Mutating a minibinder against lambda protein D

The target is bacteriophage lambda head decoration protein D: MASALYPLFKQSLLSQSPSVDLDTDTIKVALVNTSTDYTYSSAHQYKSSVTSYSGTTDQTLGTVSITNGVFDAADSTFTAVAISGSKTVQALVVYKDTGSAATSPLIAYIDGFTAVTPNGGNITVTWDNGASKIFAL

The starting binder is: MSEIEKLKERFLEKLAELEEGMEEMVIKQDGGGQEHVAPNFLYELAQLIKEYRERLAELKAEEAAA

Folding the sequences together gives this model.
Amino acid sequence: MASALYPLFKQSLLSQSPSVDLDTDTIKVALVNTSTDYTYSSAHQYKSSVTSYSGTTDQTLGTVSITNGVFDAADSTFTAVAISGSKTVQALVVYKDTGSAATSPLIAYIDGFTAVTPNGGNITVTWDNGASKIFAL
Amino acid sequence: MSEIEKLKERFLEKLAELEEGMEEMVIKQDGGGQEHVAPNFLYELAQLIKEYRERLAELKAEEAAA
Repeated sequence: MASALYPLFKQSLLSQSPSVDLDTDTIKVALVNTSTDYTYSSAHQYKSSVTSYSGTTDQTLGTVSITNGVFDAADSTFTAVAISGSKTVQALVVYKDTGSAATSPLIAYIDGFTAVTPNGGNITVTWDNGASKIFAL
Repeated sequence: MSEIEKLKERFLEKLAELEEGMEEMVIKQDGGGQEHVAPNFLYELAQLIKEYRERLAELKAEEAAA
């Protein structure tokens, strides 16, 4: 599976429901094991379909600011991720947190990175602020 | 096809281009030897959504004024 936006998220952008505003909403990232906990499906729409890596707390991304052309998201740090046999982190899931998994829309599924075997230390996801692209619509 | 429908098609095309450009996220573990730099697709996505919403609002205002 390659990294992708969830199809129902893309549909929601066109229909404007459920609403997701990356600038103002609470956006979170989950660590995911894809061998035993979660299998991507194009039919998934809400966080209730996703099991986060056991013992971790999904981390809030810094607010995406697009007002001044500057994006500055803080690193997402998952603290003290315990060893659990040979279990690994193989993917990330990005979603809007509404306070309930059943209504929290999924945004992106990210894989393709070298699987991380937890060692009891922190796992940090860094959101690089690259050069802006101008889209002609 | 209406101008709004054309806008939606172009938006979907740009979303597909963004997806093709998505790369590995930066993930680091204490004591690990590797760092990976993830593409800032969230920033690009936010910009694309903003452009879509602005153009959509303009087209709807034009239709209401016609």

All structures and binding outcomes here are computed predictions, not laboratory measurements.

Q: Binder Leu18 grazes target Leu5, and binder Tyr52 grazes target Leu13, Leu14 and Leu137. What does Leu18Phe/Tyr52Met do?

A: Computed binding goes down, so the starting binder remains the current lead. Phe18 settles against target Leu5 and Met52 against target Leu137, which leaves the decline unexplained.

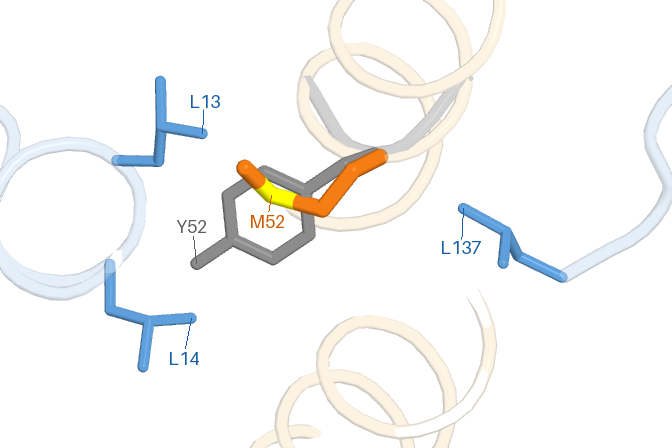
Tyr52Met, with the old side chain gray, the new one orange, and target Leu13, Leu14 and Leu137 blue. Each close-up shows one of several predicted models, with close polar atoms joined by dashes; the text follows the consensus of the predictions, so the two can differ.

Q: What about Phe11Tyr/Leu15Gly/Asp30Glu, where the phenylalanine touches target Leu13 and Leu14, the leucine Lys10, and the aspartate Asn119 and Asn122?

A: This candidate is predicted to bind far worse. The binder shifts, and although Glu30 preserves the hydrogen bonds, Tyr11 disengages and Gly15 only skims target Leu5. Lost hydrophobic packing is a likely cause.

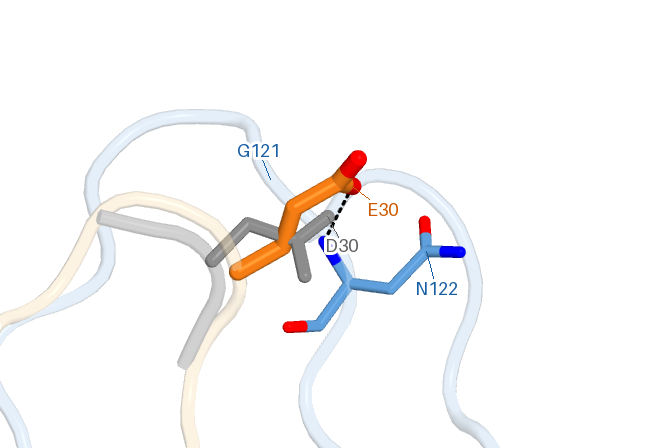
Asp30Glu beside target Gly121 and Asn122.

Q: Binder Ile27 sits among target Leu92, Phe113, Val116 and Val125, while binder Leu56 and Lys60 brush target Gln16. How does Ile27Val/Leu56His/Lys60Leu fare?

A: Computed binding holds about level, and the mutations are dropped. The valine keeps the same partners, perhaps making it an adequate substitute, and His56 hydrogen-bonds to target Gln16.

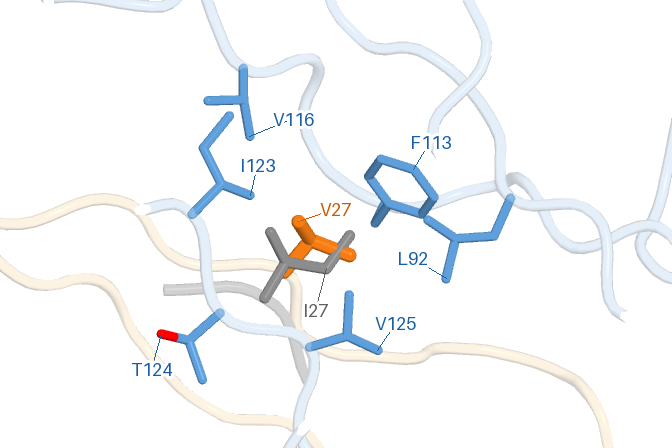
Ile27Val among target Leu92, Phe113, Val116 and Val125.

Q: Leu12Tyr/Gln29Tyr replaces a leucine against target Leu14 and a glutamine hydrogen-bonded to target Thr117 and Asn119. What follows?

A: The modelled interaction is essentially unchanged, so the current lead stays. Tyr12 adds target Lys10 while Tyr29 loses target Asn119, possibly an even trade.

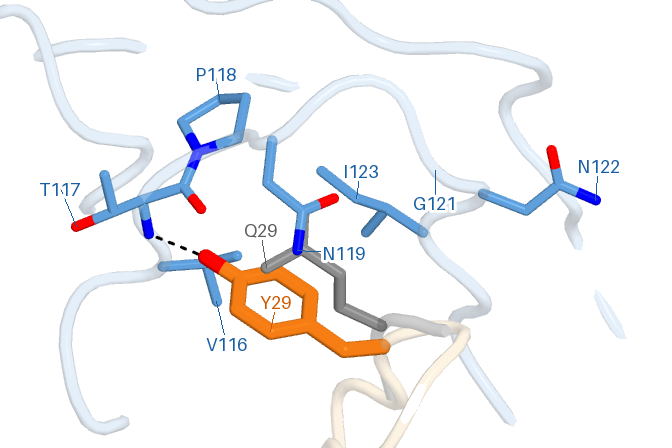
Gln29Tyr near target Val116, Thr117 and Asn119.

Q: Binder Lys8 touches target Leu14, and binder Glu19 and Glu44 form salt bridges with target Lys10 and Lys133. What does Lys8Gly/Glu19Ile/Glu44Ala do?

A: It is predicted to destabilize the complex greatly. Both bridges vanish, along with a hydrogen bond to target Leu5, and Ala44's remaining contact with target Phe135 apparently cannot compensate.

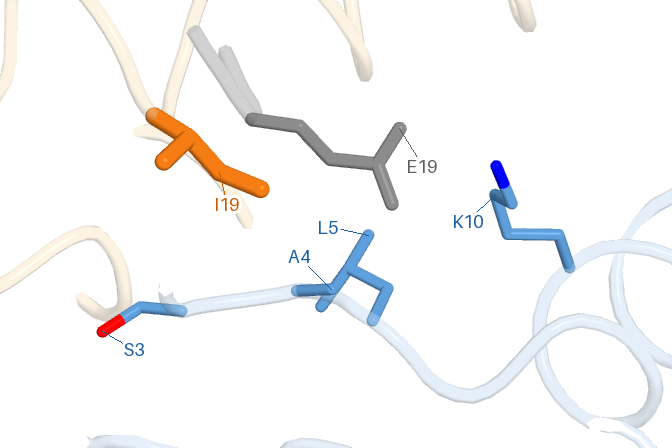
Glu19Ile near target Ser3, Ala4, Leu5 and Lys10.

Q: What about Ile27Phe/Glu51Gln/Tyr52Phe, changing the isoleucine in the target's Leu92 patch, a glutamate against target Leu137 and a loosely engaged tyrosine?

A: Computed binding goes up, making this the current lead. Phe27 additionally reaches target Ile123, Gln51 hydrogen-bonds to the target's Phe135 backbone, and Phe52 meets target Leu14. Fuller hydrophobic coverage may help, though no mutation is isolated.

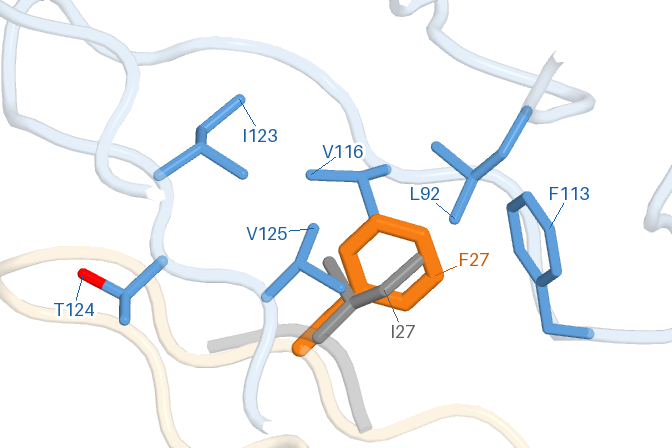
Ile27Phe among target Leu92, Phe113, Ile123 and Val125.

Q: Binder Glu23 skims target Asp111, and binder Val37 rests against target Asp128. How does Glu23Asp/Val37Ile compare?

A: It is predicted to bind about equally and is set aside. Asp23 only grazes target Ser3 and Gly112, and Ile37 stays against target Asp128, consistent with conservative substitutions.

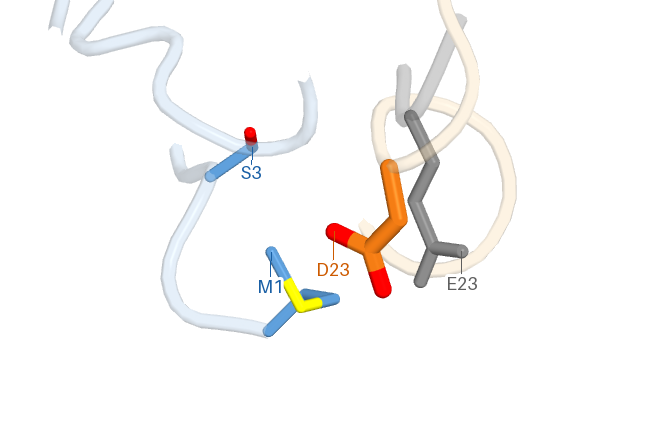
Glu23Asp near target Met1 and Ser3.

Q: Phe11Tyr/Lys60Leu alters the ring against target Leu13 and Leu14 and the lysine near target Gln16. What happens?

A: The modelled interaction gets weaker. Tyr11 keeps both leucines and adds target Leu137, while Leu60 makes no lasting contact. A hydroxyl may be unwelcome among these nonpolar side chains.

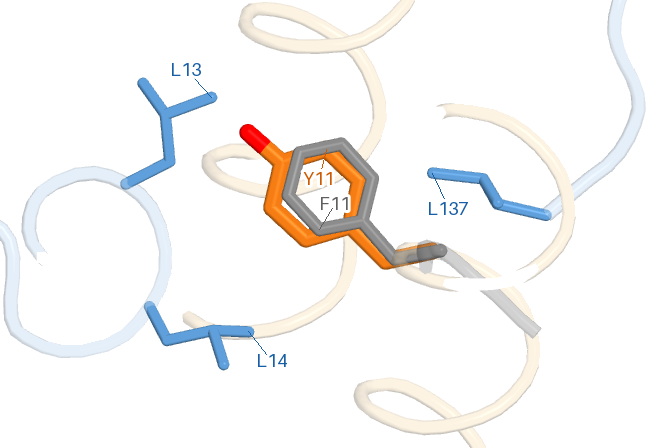
Phe11Tyr among target Leu13, Leu14 and Leu137.

Q: And Glu23Asp/Val37Ile/Pro39Val, which repeats an earlier pair and also replaces a proline lightly touching target Trp127 and Asp128?

A: This candidate is predicted to bind better and becomes the current lead. The binder repositions, its second strand pairing with the target backbone at Thr124, Thr126 and Asp128. Ile37 enters the target's Leu92 patch, Val39 meets target Ile110 and Trp127, and Asp23 hydrogen-bonds to target Ser3. Since the pair alone changes little, Pro39Val makes the difference in this background, probably by supplying the backbone NH that proline lacks for strand pairing.

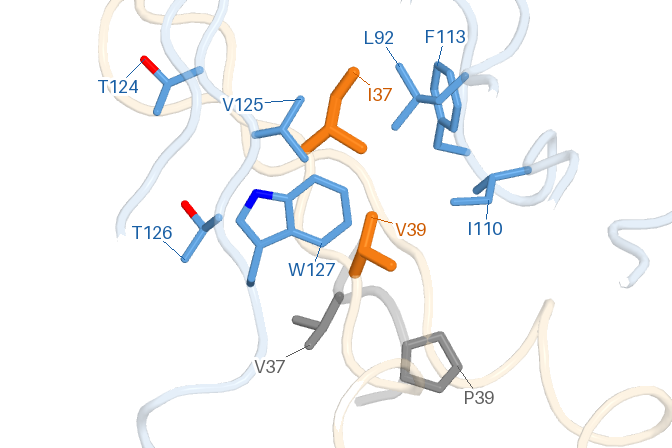
Val37Ile/Pro39Val, with the old binder overlaid on the new pose, beside target Leu92, Ile110, Thr126 and Trp127.

Q: In Phe11Trp/Val26Leu/Leu42Ala, the outgoing phenylalanine touches target Leu13 and Leu14, the valine Ile110, Gly112 and Phe113, and the leucine Phe71 and Trp127. What results?

A: Computed binding falls sharply. Trp11 reaches further, but Leu26 loses target Phe113 and Ala42 loses both aromatic partners, plausibly leaving a cavity.

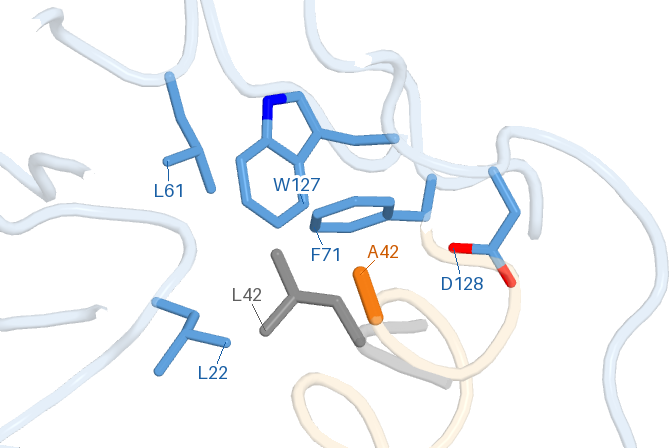
Leu42Ala near target Phe71, Trp127 and Asp128.

Q: What about Lys28Phe/Val39Asp/Tyr43Phe, where the lysine touches target Thr114 and Val116, the valine Ile110 and Trp127, and the tyrosine Gly69, Phe71 and Ser132?

A: It is predicted to destabilize the complex. The binder shifts, Asp39 loses the strand pairing, and Phe43 lacks the hydrogen bond to target Gly69. A charge probably suits the valine's hydrophobic site poorly.

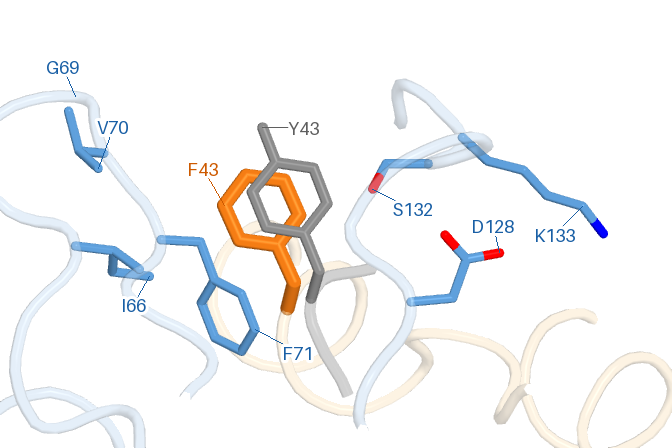
Tyr43Phe near target Ile66, Gly69, Phe71 and Ser132.

Q: Glu19Leu/Lys28Leu/Tyr43Gly changes that lysine and tyrosine again, plus the glutamate paired with target Lys10. How does it fare?

A: It is predicted to bind worse. Leu28 keeps its neighbors, but Leu19 cannot form the salt bridge and Gly43 retains only a backbone hydrogen bond to target Asp128. Either loss could be responsible.

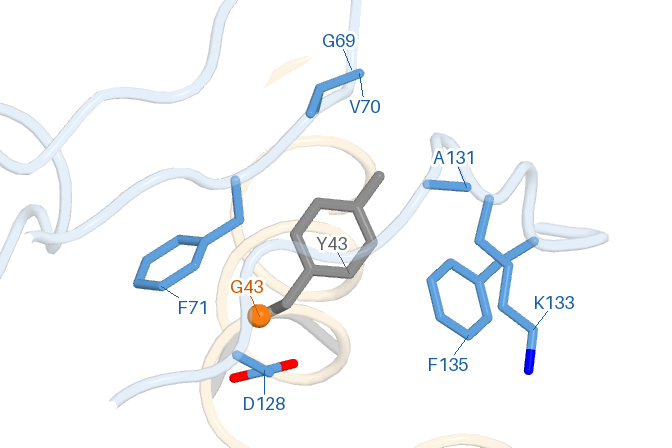
Tyr43Gly near target Gly69, Phe71 and Asp128.

Q: Binder Gly21 has no lasting partner, and binder Glu44 lies against target Phe135. What does Gly21Arg/Glu44Asn do?

A: It is predicted to stabilize the complex and becomes the current lead. Arg21 reaches target Phe135, while Asn44 hydrogen-bonds to the target backbone at Ser132, Ile134 and Phe135. A short amide that both donates and accepts seems well suited here, though either mutation could contribute.

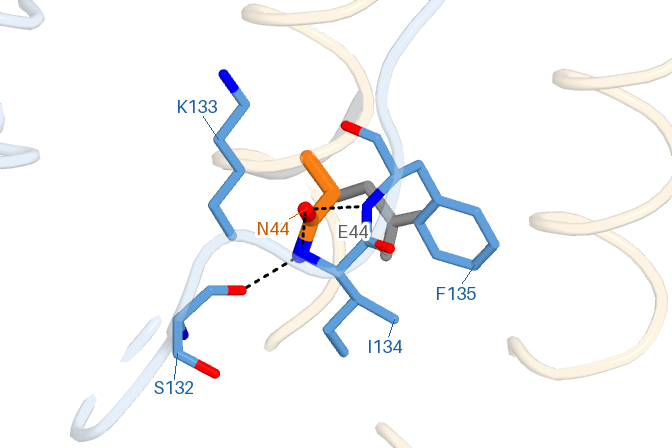
Glu44Asn beside target Ser132, Lys133, Ile134 and Phe135.

Q: Val39Ser/Tyr43Asn replaces the valine against target Ile110 and Trp127 and the tyrosine spanning target Phe71 and the Ser132 loop. What follows?

A: The modelled interaction gets much weaker. Ser39 loses target Ile110 and some strand pairing, while Asn43 hydrogen-bonds to target Phe71 but leaves the loop. Small polar residues likely underfill these sites.

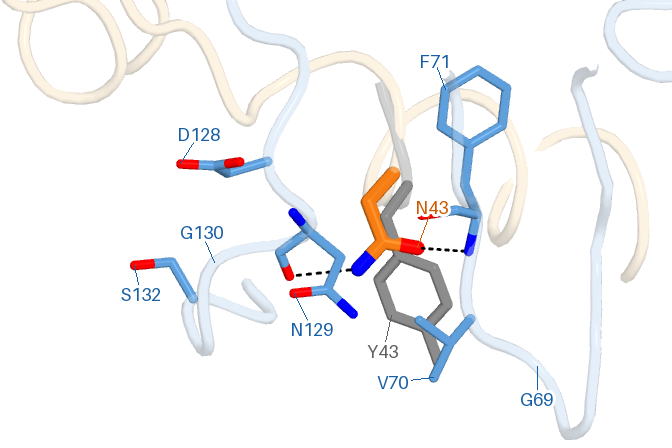
Tyr43Asn near target Phe71, Asp128 and Ser132.

Q: What about Glu19Tyr/Ala38Leu/Leu42Thr, where the glutamate bridges to target Lys10, the alanine grazes Thr126, and the leucine contacts Phe71 and Trp127?

A: Computed binding drops steeply. Leu38 rests on target Thr126, but Tyr19 touches only target Ala4 and Thr42 loses both rings. The missing salt bridge and aromatic contacts probably outweigh the gain.

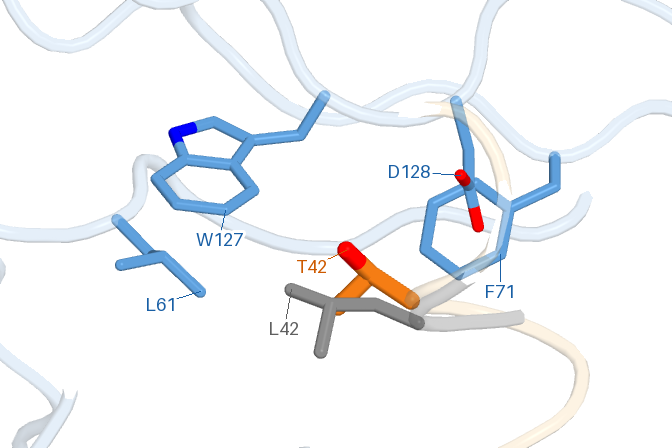
Leu42Thr near target Leu61, Phe71 and Trp127.

Q: Binder Val26 covers target Ile110, Gly112 and Phe113, and binder Lys28 lies along target Thr114 and Val116. How does Val26Asn/Lys28Leu compare?

A: This candidate is predicted to bind worse. Leu28 keeps both partners, whereas Asn26 retains only target Ile110, suggesting that an amide fits this nonpolar surface poorly.

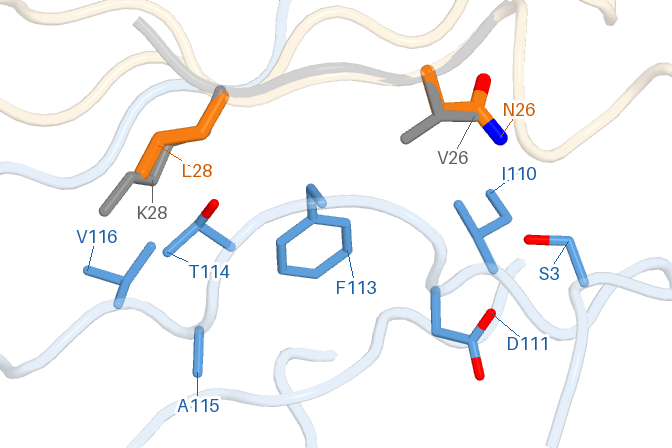
Val26Asn/Lys28Leu beside target Ile110, Phe113, Thr114 and Val116.

Q: Lys28Thr/Ile37Met/Phe41Leu changes that lysine, the isoleucine in the target's Leu92 patch, and a ring against target Ala108 and Ile110. What happens?

A: Computed binding goes down. Thr28 moves to target Phe113, Met37 trades target Val116 for Val125, and Leu41 hardly reaches the ring's former partners. Looser packing may be the cause.

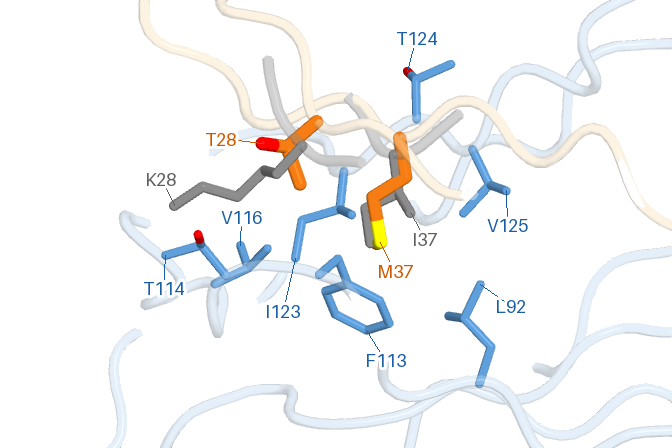
Lys28Thr/Ile37Met near target Leu92, Phe113, Val116 and Val125.

Q: And Arg21Met/Val39Trp, replacing the arginine on target Phe135 and the valine on target Ile110 and Trp127?

A: The modelled interaction weakens. Met21 adds target Lys133 and Trp39 adds target Leu92 and Val125, but binder Asp23 and Val26 lose contacts. The bulky indole may crowd its neighbors away.

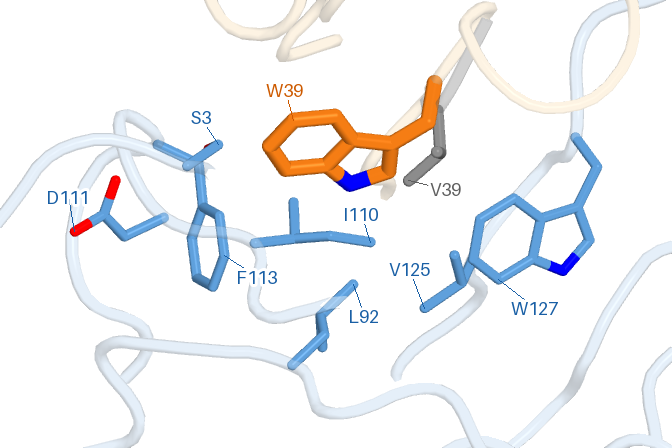
Val39Trp among target Leu92, Ile110, Val125 and Trp127.

Q: Binder Met22 lies along target Ser3, Ala4 and Leu5, and binder Lys28 along target Thr114 and Val116. What does Met22Leu/Lys28Tyr do?

A: It is predicted to destabilize the complex. Both positions keep their partners, and Tyr28 adds target Phe113. The cause is unclear, although contacts slip elsewhere on the binder's first helix.

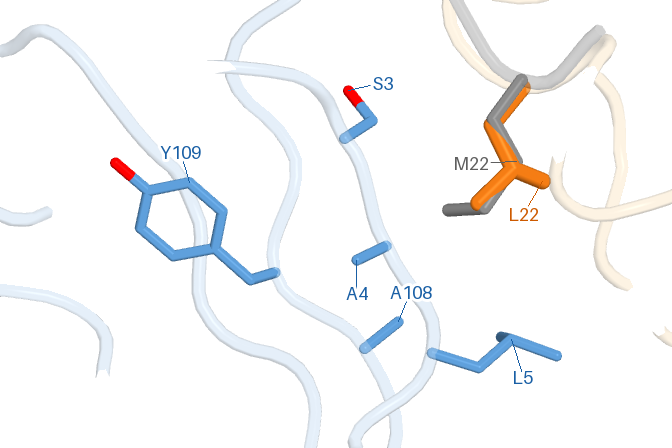
Met22Leu beside target Ser3, Ala4 and Leu5.

The best design overall carries Gly21Arg/Glu23Asp/Ile27Phe/Val37Ile/Pro39Val/Glu44Asn/Glu51Gln/Tyr52Phe and is predicted to bind far better than the start: MSEIEKLKERFLEKLAELEERMDEMVFKQDGGGQEHIAVNFLYNLAQLIKQFRERLAELKAEEAAA

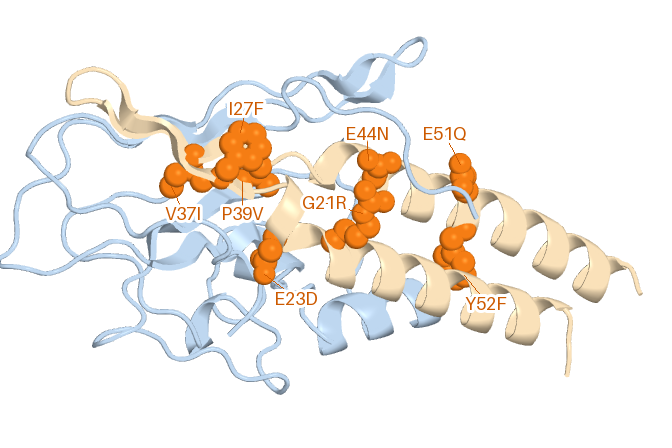
The final complex, with the target pale blue, the binder pale orange and the mutated side chains as orange spheres.

The predictions favor a binder strand paired with the target backbone from Asn122 to Asp128, with medium-sized hydrophobic residues, binder Val26, Ile37 and Val39, covering the adjoining nonpolar surface. Binder Phe27, though retained, has no steady target contact in this arrangement. On the binder's second helix, they favor substantial hydrophobic or aromatic side chains at Phe41, Leu42 and Tyr43, followed by Asn44's amide facing the target backbone. On the first helix, they favor Phe11 against the target's leucines and Glu19 opposite target Lys10.

Most mutations come in groups, so individual preferences remain inferences. The predictions argue against proline, small polar residues or tryptophan at binder position 39, against shrinking positions 41 to 43, against tyrosine at 11, and against removing the negative charge at 19.